# A nanobody against a DUF1330 domain-containing protein

The target is a DUF1330 domain-containing protein from Actinomycetes.

Target sequence: MLPFRPAGVHTADYSNSVPNWHPCPVAAWVISEVEVLDDERAARYRELAQDSIARYGGRYLARSAVPAALEGRWPDERRLVIVEFPSMQRAREWYASPEYSAALAVRQEALARRLLLVESLE

Starting nanobody, numbered sequentially along the chain: QVKLEESGGGLVQAGGSLRLSCAASERTPNLNNMAWFRQAPGAEREFVAVIGLYGDNTYYADSVKGRFTISRDNAKVTVYLQMNNLKREDTAVYFCAVLQIGFDPDGVEARFYWGQGTQVTVSS

This is the structural model for those sequences.
């Protein structure tokens, strides 16, 4: 039995005694805590952002969600967005992409946010 | 800090063409995507076109697809916008923009640096 899969490995297979087994990239999550500043501009941002996310293999896990604060405080005006990308590399490529640049240009006037990138376990 | 200087604007008849240029004062490791935006009187600034660092990845606003072409010359640190079949609704101040982005979270925040703009006026 194979013991485990290392994250993020795309190098050559050095196996001598096991089947050809390639590590799969571990997914990455982009987590955004969003306050909408202007509804019309935010709608424009979301269209551009959605198109860019799709082009880079991203999918929404939460979109403009209102978290239930079981403990601690969550500001009433803030929403949560979670996007899953196939890998950390793909998420970074998306963030730096020309397609996402169009959305970023609108973002500052459309919404305030904290934006985080984190590698998932699997 | 990056300085951007646009040129090539002017008055042109509908159906005509113009080519805009924007030169950046220097290259930095975080200088990546170069773009054009425009702002008509009384309107918000809107996206026109963007080109990636190596010139092979471009993205256009729907209103200009097929009429405008963005290109860049990395040796001159310059981005161009070829505008063909111009229409009255293309009348605006055109702004060059450059995205500065870092791949290191402890590095530079993403931001656009903006030029001063060049006027394009399309007459009937």
């Amino acid at each position: 039995m194979l013991p485990f899969r290392p994250a993020g490995v795309h190098t050559a297979d050095y196996s001598n005694s096991v089947p050809n087994w390639h590590p799969c990239p571990v997914a990455a999550w982009v987590i955004s805590e969003v306050e909408v500043l202007d509804d019309e501009r935010a709608a424009r941002y979301r269209e551009l952002a959605q198109d860019s996310i799709a082009r880079y293999g991203g999918r929404y896990l939460a979109r403009s969600a209102v978290p239930a604060a079981l403990e601690g405080r969550w500001p009433d005006e803030r929403r949560l967005v979670i996007v899953e990308f196939p890998s950390m590399q793909r998420a970074r490529e998306w963030y730096a992409s020309p397609e996402y640049s169009a959305a970023l240009a609108v973002r500052q006037e459309a919404l305030a946010r904290r934006l985080l990138l984190v590698e998932s376990l699997e | 800090q990056v300085k951007l200087e646009e040129s090539g604007g002017g008055l042109v008849q509908a159906g005509g063409s113009l080519r805009l240029s924007c030169a950046a004062s220097e290259r930095t490791p975080n200088l990546n995507n170069m773009a054009w935006f425009r702002q008509a009187p009384g309107a918000e600034r809107e996206f026109v076109a963007v080109i990636g660092l190596y010139g092979d990845n471009t993205y256009y606003a729907d209103s200009v697809k097929g009429r405008f072409t963005i290109s860049r010359d990395n040796a001159k640190v310059t981005v161009y916008l070829q505008m063909n079949n111009l229409k009255r609704e293309d009348t605006a101040v055109y702004f060059c923009a450059v995205l500065q982005i870092g791949f290191d979270p402890d590095g530079v925040e993403a931001r656009f640096y903006w030029g001063q703009g060049t006027q394009v006026t399309v007459s009937s």

Nothing here has been measured: all structures and effects on binding are computed predictions.

## CDR3 and the contacts around target Pro98

I'd call the first candidate, G107T/R111E, neutral for predicted binding. Neither CDR3 position holds a steady contact before or after, which may be why even a charge reversal passes unnoticed. The starting sequence remains the working design.

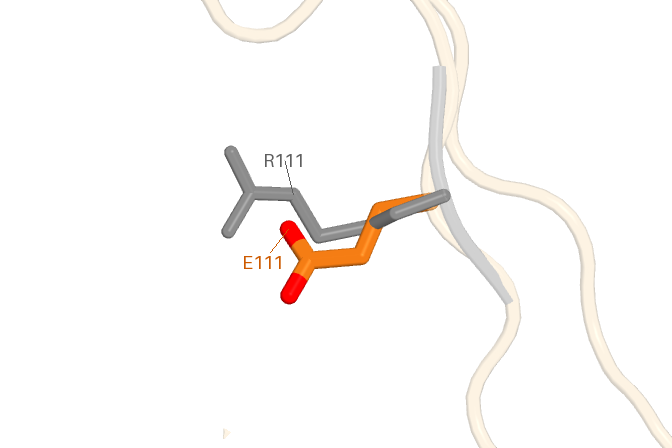
R111E, with no target residue near enough to draw; close-ups show old side chains in gray, new ones in orange and target residues in blue. Here and below, any dashes link polar atoms that lie close in one sampled model; some don't hold up in repeat predictions, and the text doesn't count them.

In the N33K/Y59R variant, the predicted interaction is greatly weakened, and the binder cannot be placed reliably. The original Asn33, in CDR1, hydrogen-bonds to target Ser101 and the backbone of Ala96 and Ser97, while CDR2's Tyr59 lies against target Leu48, Glu99 and Ala102. Long, charged replacements could disrupt either site.

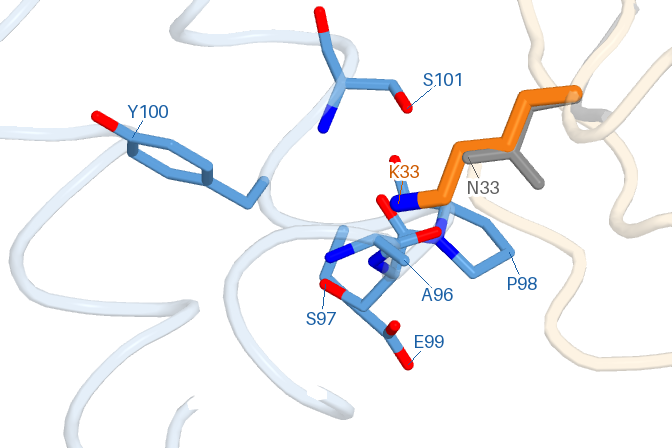
N33K, overlaid on the earlier pose, with target Ala96 through Ser101.

With N57D/Y59H, modelled binding appears sharply diminished, again without a dependable pose. In CDR2, Asn57 hydrogen-bonds to target Tyr56 and Glu99. Aspartate cannot donate those bonds as the amide can, and histidine has less reach than tyrosine, but I can't apportion the blame.

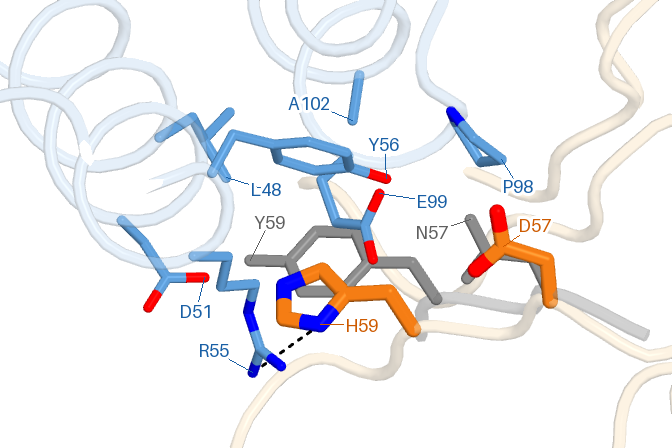
N57D/Y59H near target Leu48, Asp51, Arg55, Tyr56, Pro98, Glu99 and Ala102.

Carrying N33D/I101V, the binder is predicted to be badly impaired, and its position becomes uncertain. Aspartate keeps Asn33's shape but loses its ability to donate hydrogen bonds. Valine shortens CDR3's Ile101, which rests on target Tyr95 and Ala96. Either could matter.

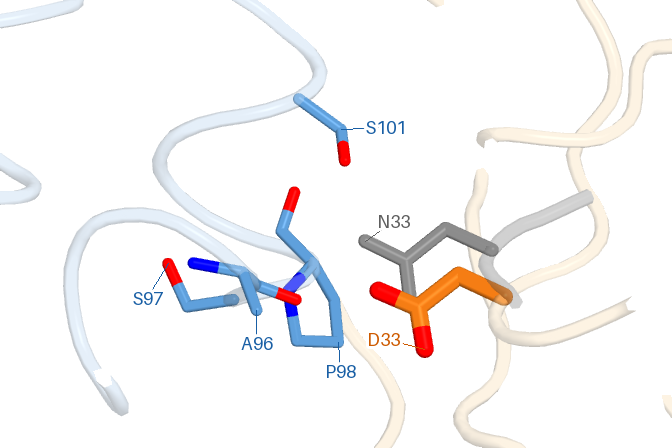
N33D beside target Ala96, Ser97, Pro98 and Ser101.

P105G I'd call neutral for predicted binding, and it is not kept. This CDR3 position has no lasting contact as proline or glycine. Elsewhere, binder Tyr59 gains a hydrogen bond to target Asp51 while binder Asn57 loses its bond to target Glu99, perhaps an even trade.

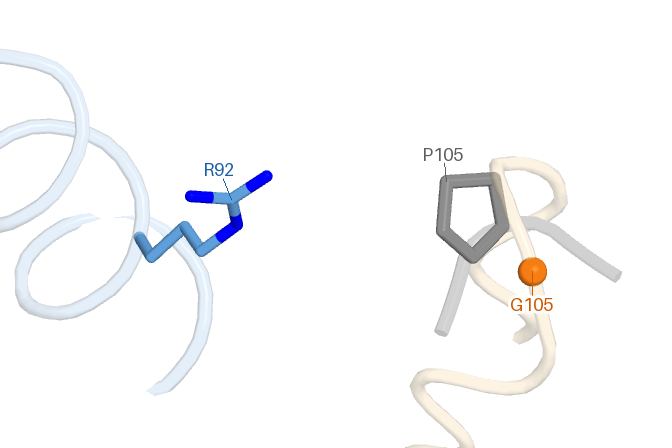
P105G with target Arg92.

In the N33F/Y59H variant, the computed interaction is much weaker, with no trustworthy pose. Phenylalanine brings bulk and no hydrogen bonding to Asn33's polar niche by target Pro98. Binder Tyr59 is also replaced, so the effects stay entangled.

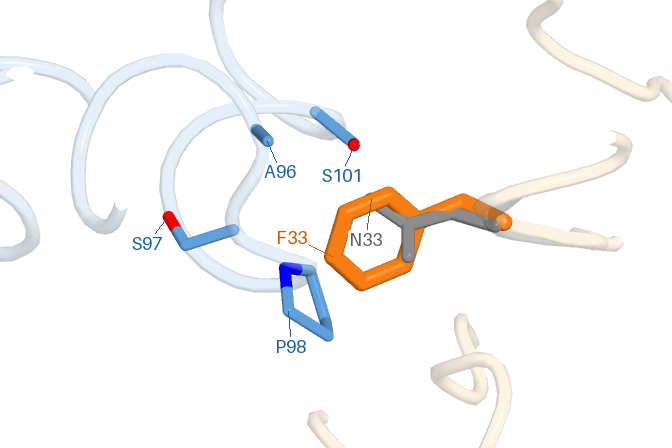
N33F, superimposed on the earlier pose, with target Ala96, Ser97, Pro98 and Ser101.

## CDR3 and the helix bearing target Ser101 and Ala105

In the presence of G55P/L99V, predicted binding appears enhanced, and this becomes the working design. Binder position 55, in CDR2, stays clear of the target, while CDR3's Val99 meets target Ser101 as leucine did. Binder Asn33 now also leans on that serine, and binder Tyr59 bonds to target Asp51, although binder Asn57 loses its hydrogen bonds. Proline may stiffen its loop, or valine may allow closer seating; neither is tested alone.

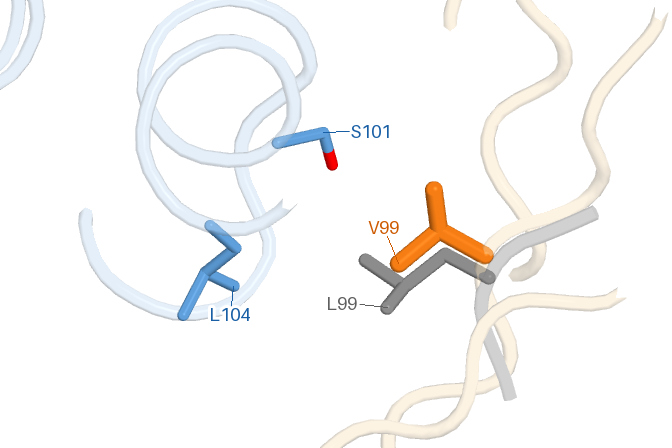
L99V beside target Ser101 and Leu104.

Carrying F112I, the binder improves again in modelled binding, and the edit is kept. CDR3's Phe112 touches target Leu104 and Ala105, whereas isoleucine retains only Ala105. Framework Phe37, however, now reaches target Ala102 and Val106. My inference is that removing the ring lets the helix settle against the framework.

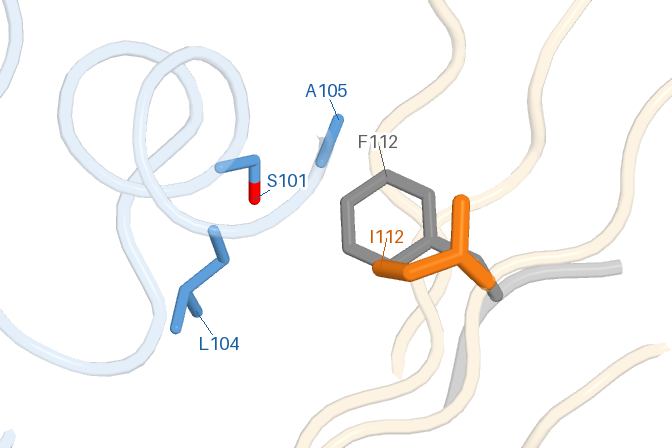
F112I with target Ser101, Leu104 and Ala105.

I'd call E109T neutral for predicted binding, so it is left behind. CDR3's Glu109 forms a salt bridge with target Arg107, and threonine makes no steady contact. Binder Phe103 and Val108 pick up target Ala96 and Tyr95, respectively, which may compensate.

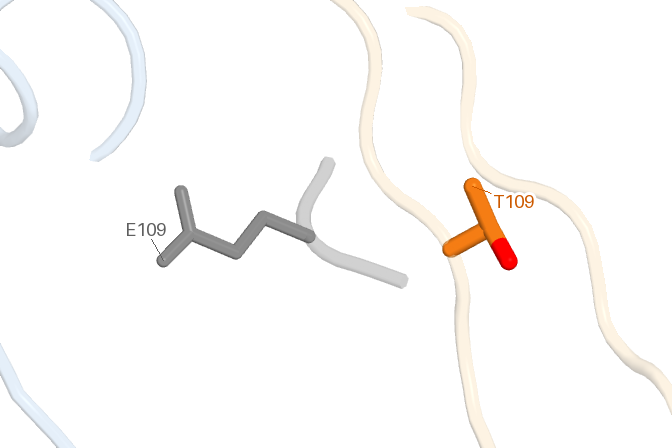
E109T, with the old binder laid onto the new pose and no target residue near enough to draw.

## CDR1, CDR2 and the edge at target Tyr95

In the N33L variant, the predicted interaction is severely weakened, and no reliable pose emerges. This candidate isolates binder Asn33. Leucine is similar in size but cannot hydrogen-bond to target Ser101 or the Ala96 and Ser97 backbone. The amide's bonding pattern seems to be what counts, consistent with the lysine, aspartate and phenylalanine variants.

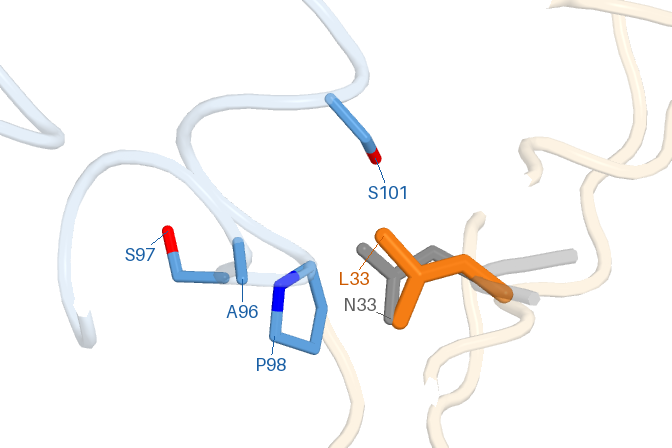
N33L beside target Ala96, Ser97, Pro98 and Ser101.

With I51F/Y59G, computed binding appears greatly diminished, and the placement is uncertain. CDR2's Ile51 only grazes target Pro98, while Tyr59 bonds to target Asp51 and lies against Arg55 and Glu99. Glycine removes that whole side chain, a plausible cause, though the added phenylalanine could also distort the binder.

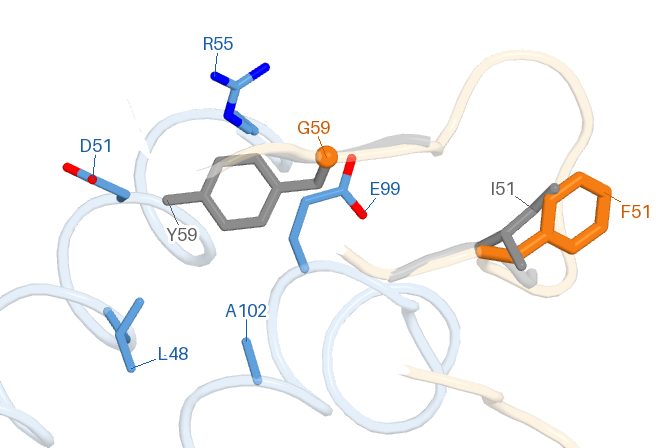
I51F/Y59G, overlaid on the earlier pose, with target Leu48, Asp51, Arg55, Glu99 and Ala102.

Carrying P105G/V108A, the binder is predicted to improve, giving a new working design. CDR3's Ala108 touches target Tyr95, where valine had no steady contact; Gly105 makes none, and binder Tyr59 lets go of target Arg55. P105G alone was neutral in an earlier background, so I suspect the smaller alanine helps, possibly aided by a more flexible loop.

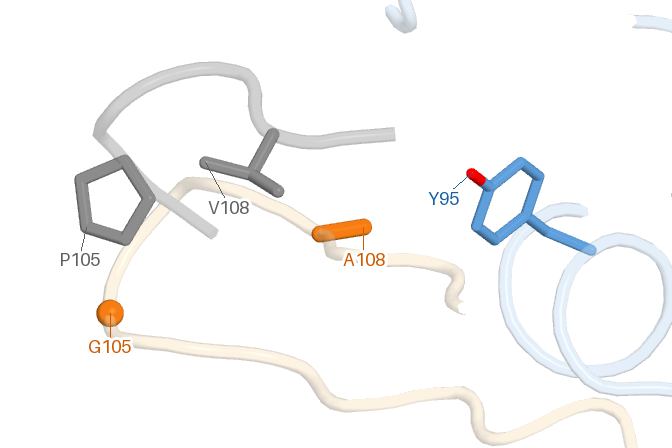
P105G/V108A near target Tyr95, with the old binder laid onto the new pose.

## CDR2 beside target Pro98 and Glu99

I'd call V50D/N57Y a heavy loser for predicted binding, with no convincing pose. Binder Val50 and Asn57 both sit against target Pro98. Aspartate would put a charge against that nonpolar ring, and tyrosine may crowd it.

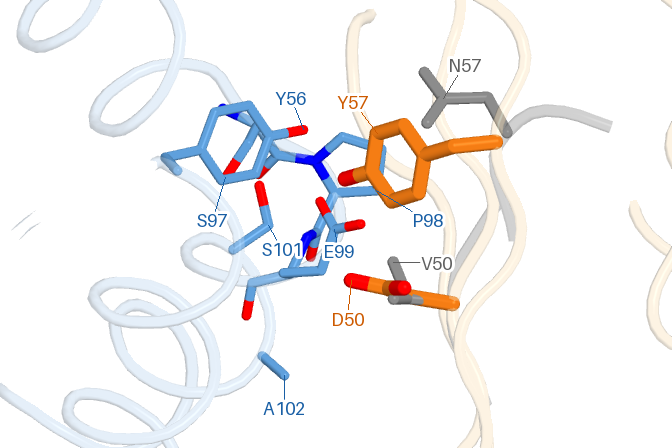
V50D/N57Y, superimposed on the earlier pose, with target Tyr56, Ser97, Pro98, Glu99, Ser101 and Ala102.

In the Y54N/N57D variant, the modelled interaction is preserved, and the working design stands. Binder position 54 has no steady contact either way. Asp57 still touches target Pro98, though it brings a negative charge near target Glu99. That tolerance makes Y59H the likelier culprit in N57D/Y59H, although binder Asn57 still had its hydrogen bonds then.

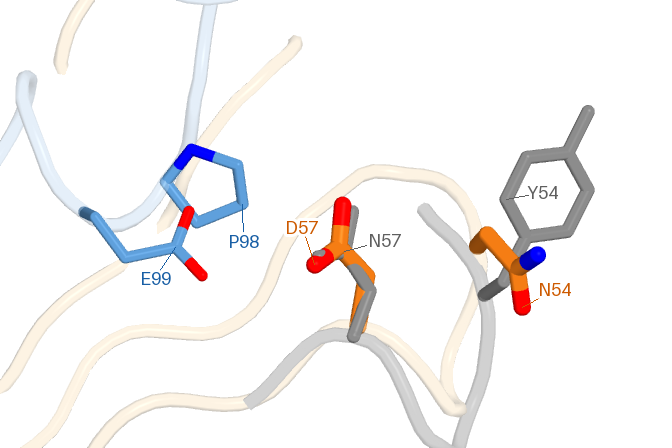
Y54N/N57D with target Pro98 and Glu99.

With N30R/N57D, predicted binding appears diminished, and the pair is dropped. Binder Asp57 again touches target Pro98 and sits near Glu99, while CDR1 position 30 makes no lasting contact as either residue. The contacts don't explain why this candidate fares worse than the previous one.

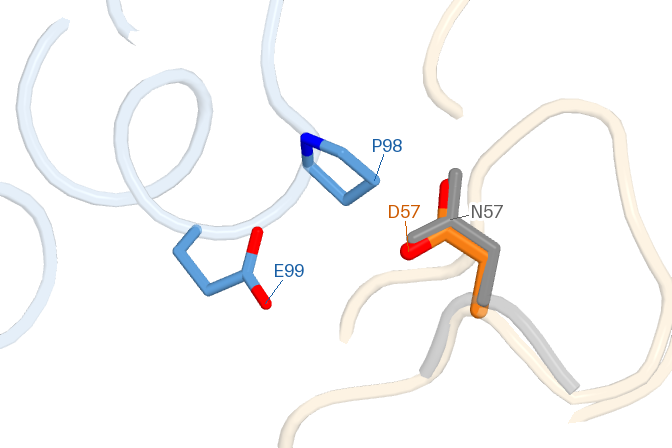
N57D beside target Pro98 and Glu99.

## What this target wants

The best design carries G55P/L99V/P105G/V108A/F112I. It has a confidently modelled interface and is predicted to bind far better than the start.

Final sequence: QVKLEESGGGLVQAGGSLRLSCAASERTPNLNNMAWFRQAPGAEREFVAVIGLYPDNTYYADSVKGRFTISRDNAKVTVYLQMNNLKREDTAVYFCAVVQIGFDGDGAEARIYWGQGTQVTVSS

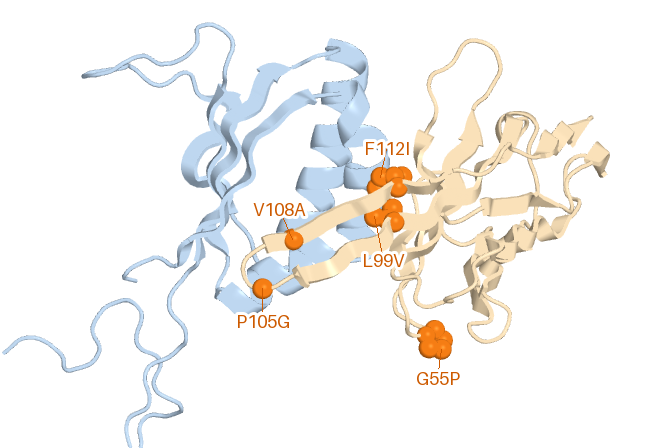
The final complex, target in pale blue and binder in pale orange, with side chains that differ from the start as orange spheres.

The predictions favor keeping binder Asn33, whose small amide bonds to target Ala96, Ser97 and Ser101. They also favor Tyr59, with its ring against target Glu99 and a hydrogen bond to Asp51, although it was only ever replaced alongside another residue. Binder Val50 and Asn57 cover target Pro98, where compact, uncharged side chains look safest.

Along the target's Ser101 to Val106 stretch, the predictions favor modest aliphatic side chains, binder Val99 and Ile112, next to the framework aromatics Phe37, Phe47 and Trp114. Binder Ile101, Phe103 and Ala108 give target Tyr95 nonpolar company. Framework Glu44 forms a salt bridge with target Arg41, though the framework contacts go untested.

On these predictions, I'd avoid replacing binder Asn33 or Tyr59, restoring the ring at binder position 112, or bringing charge and bulk together against target Pro98.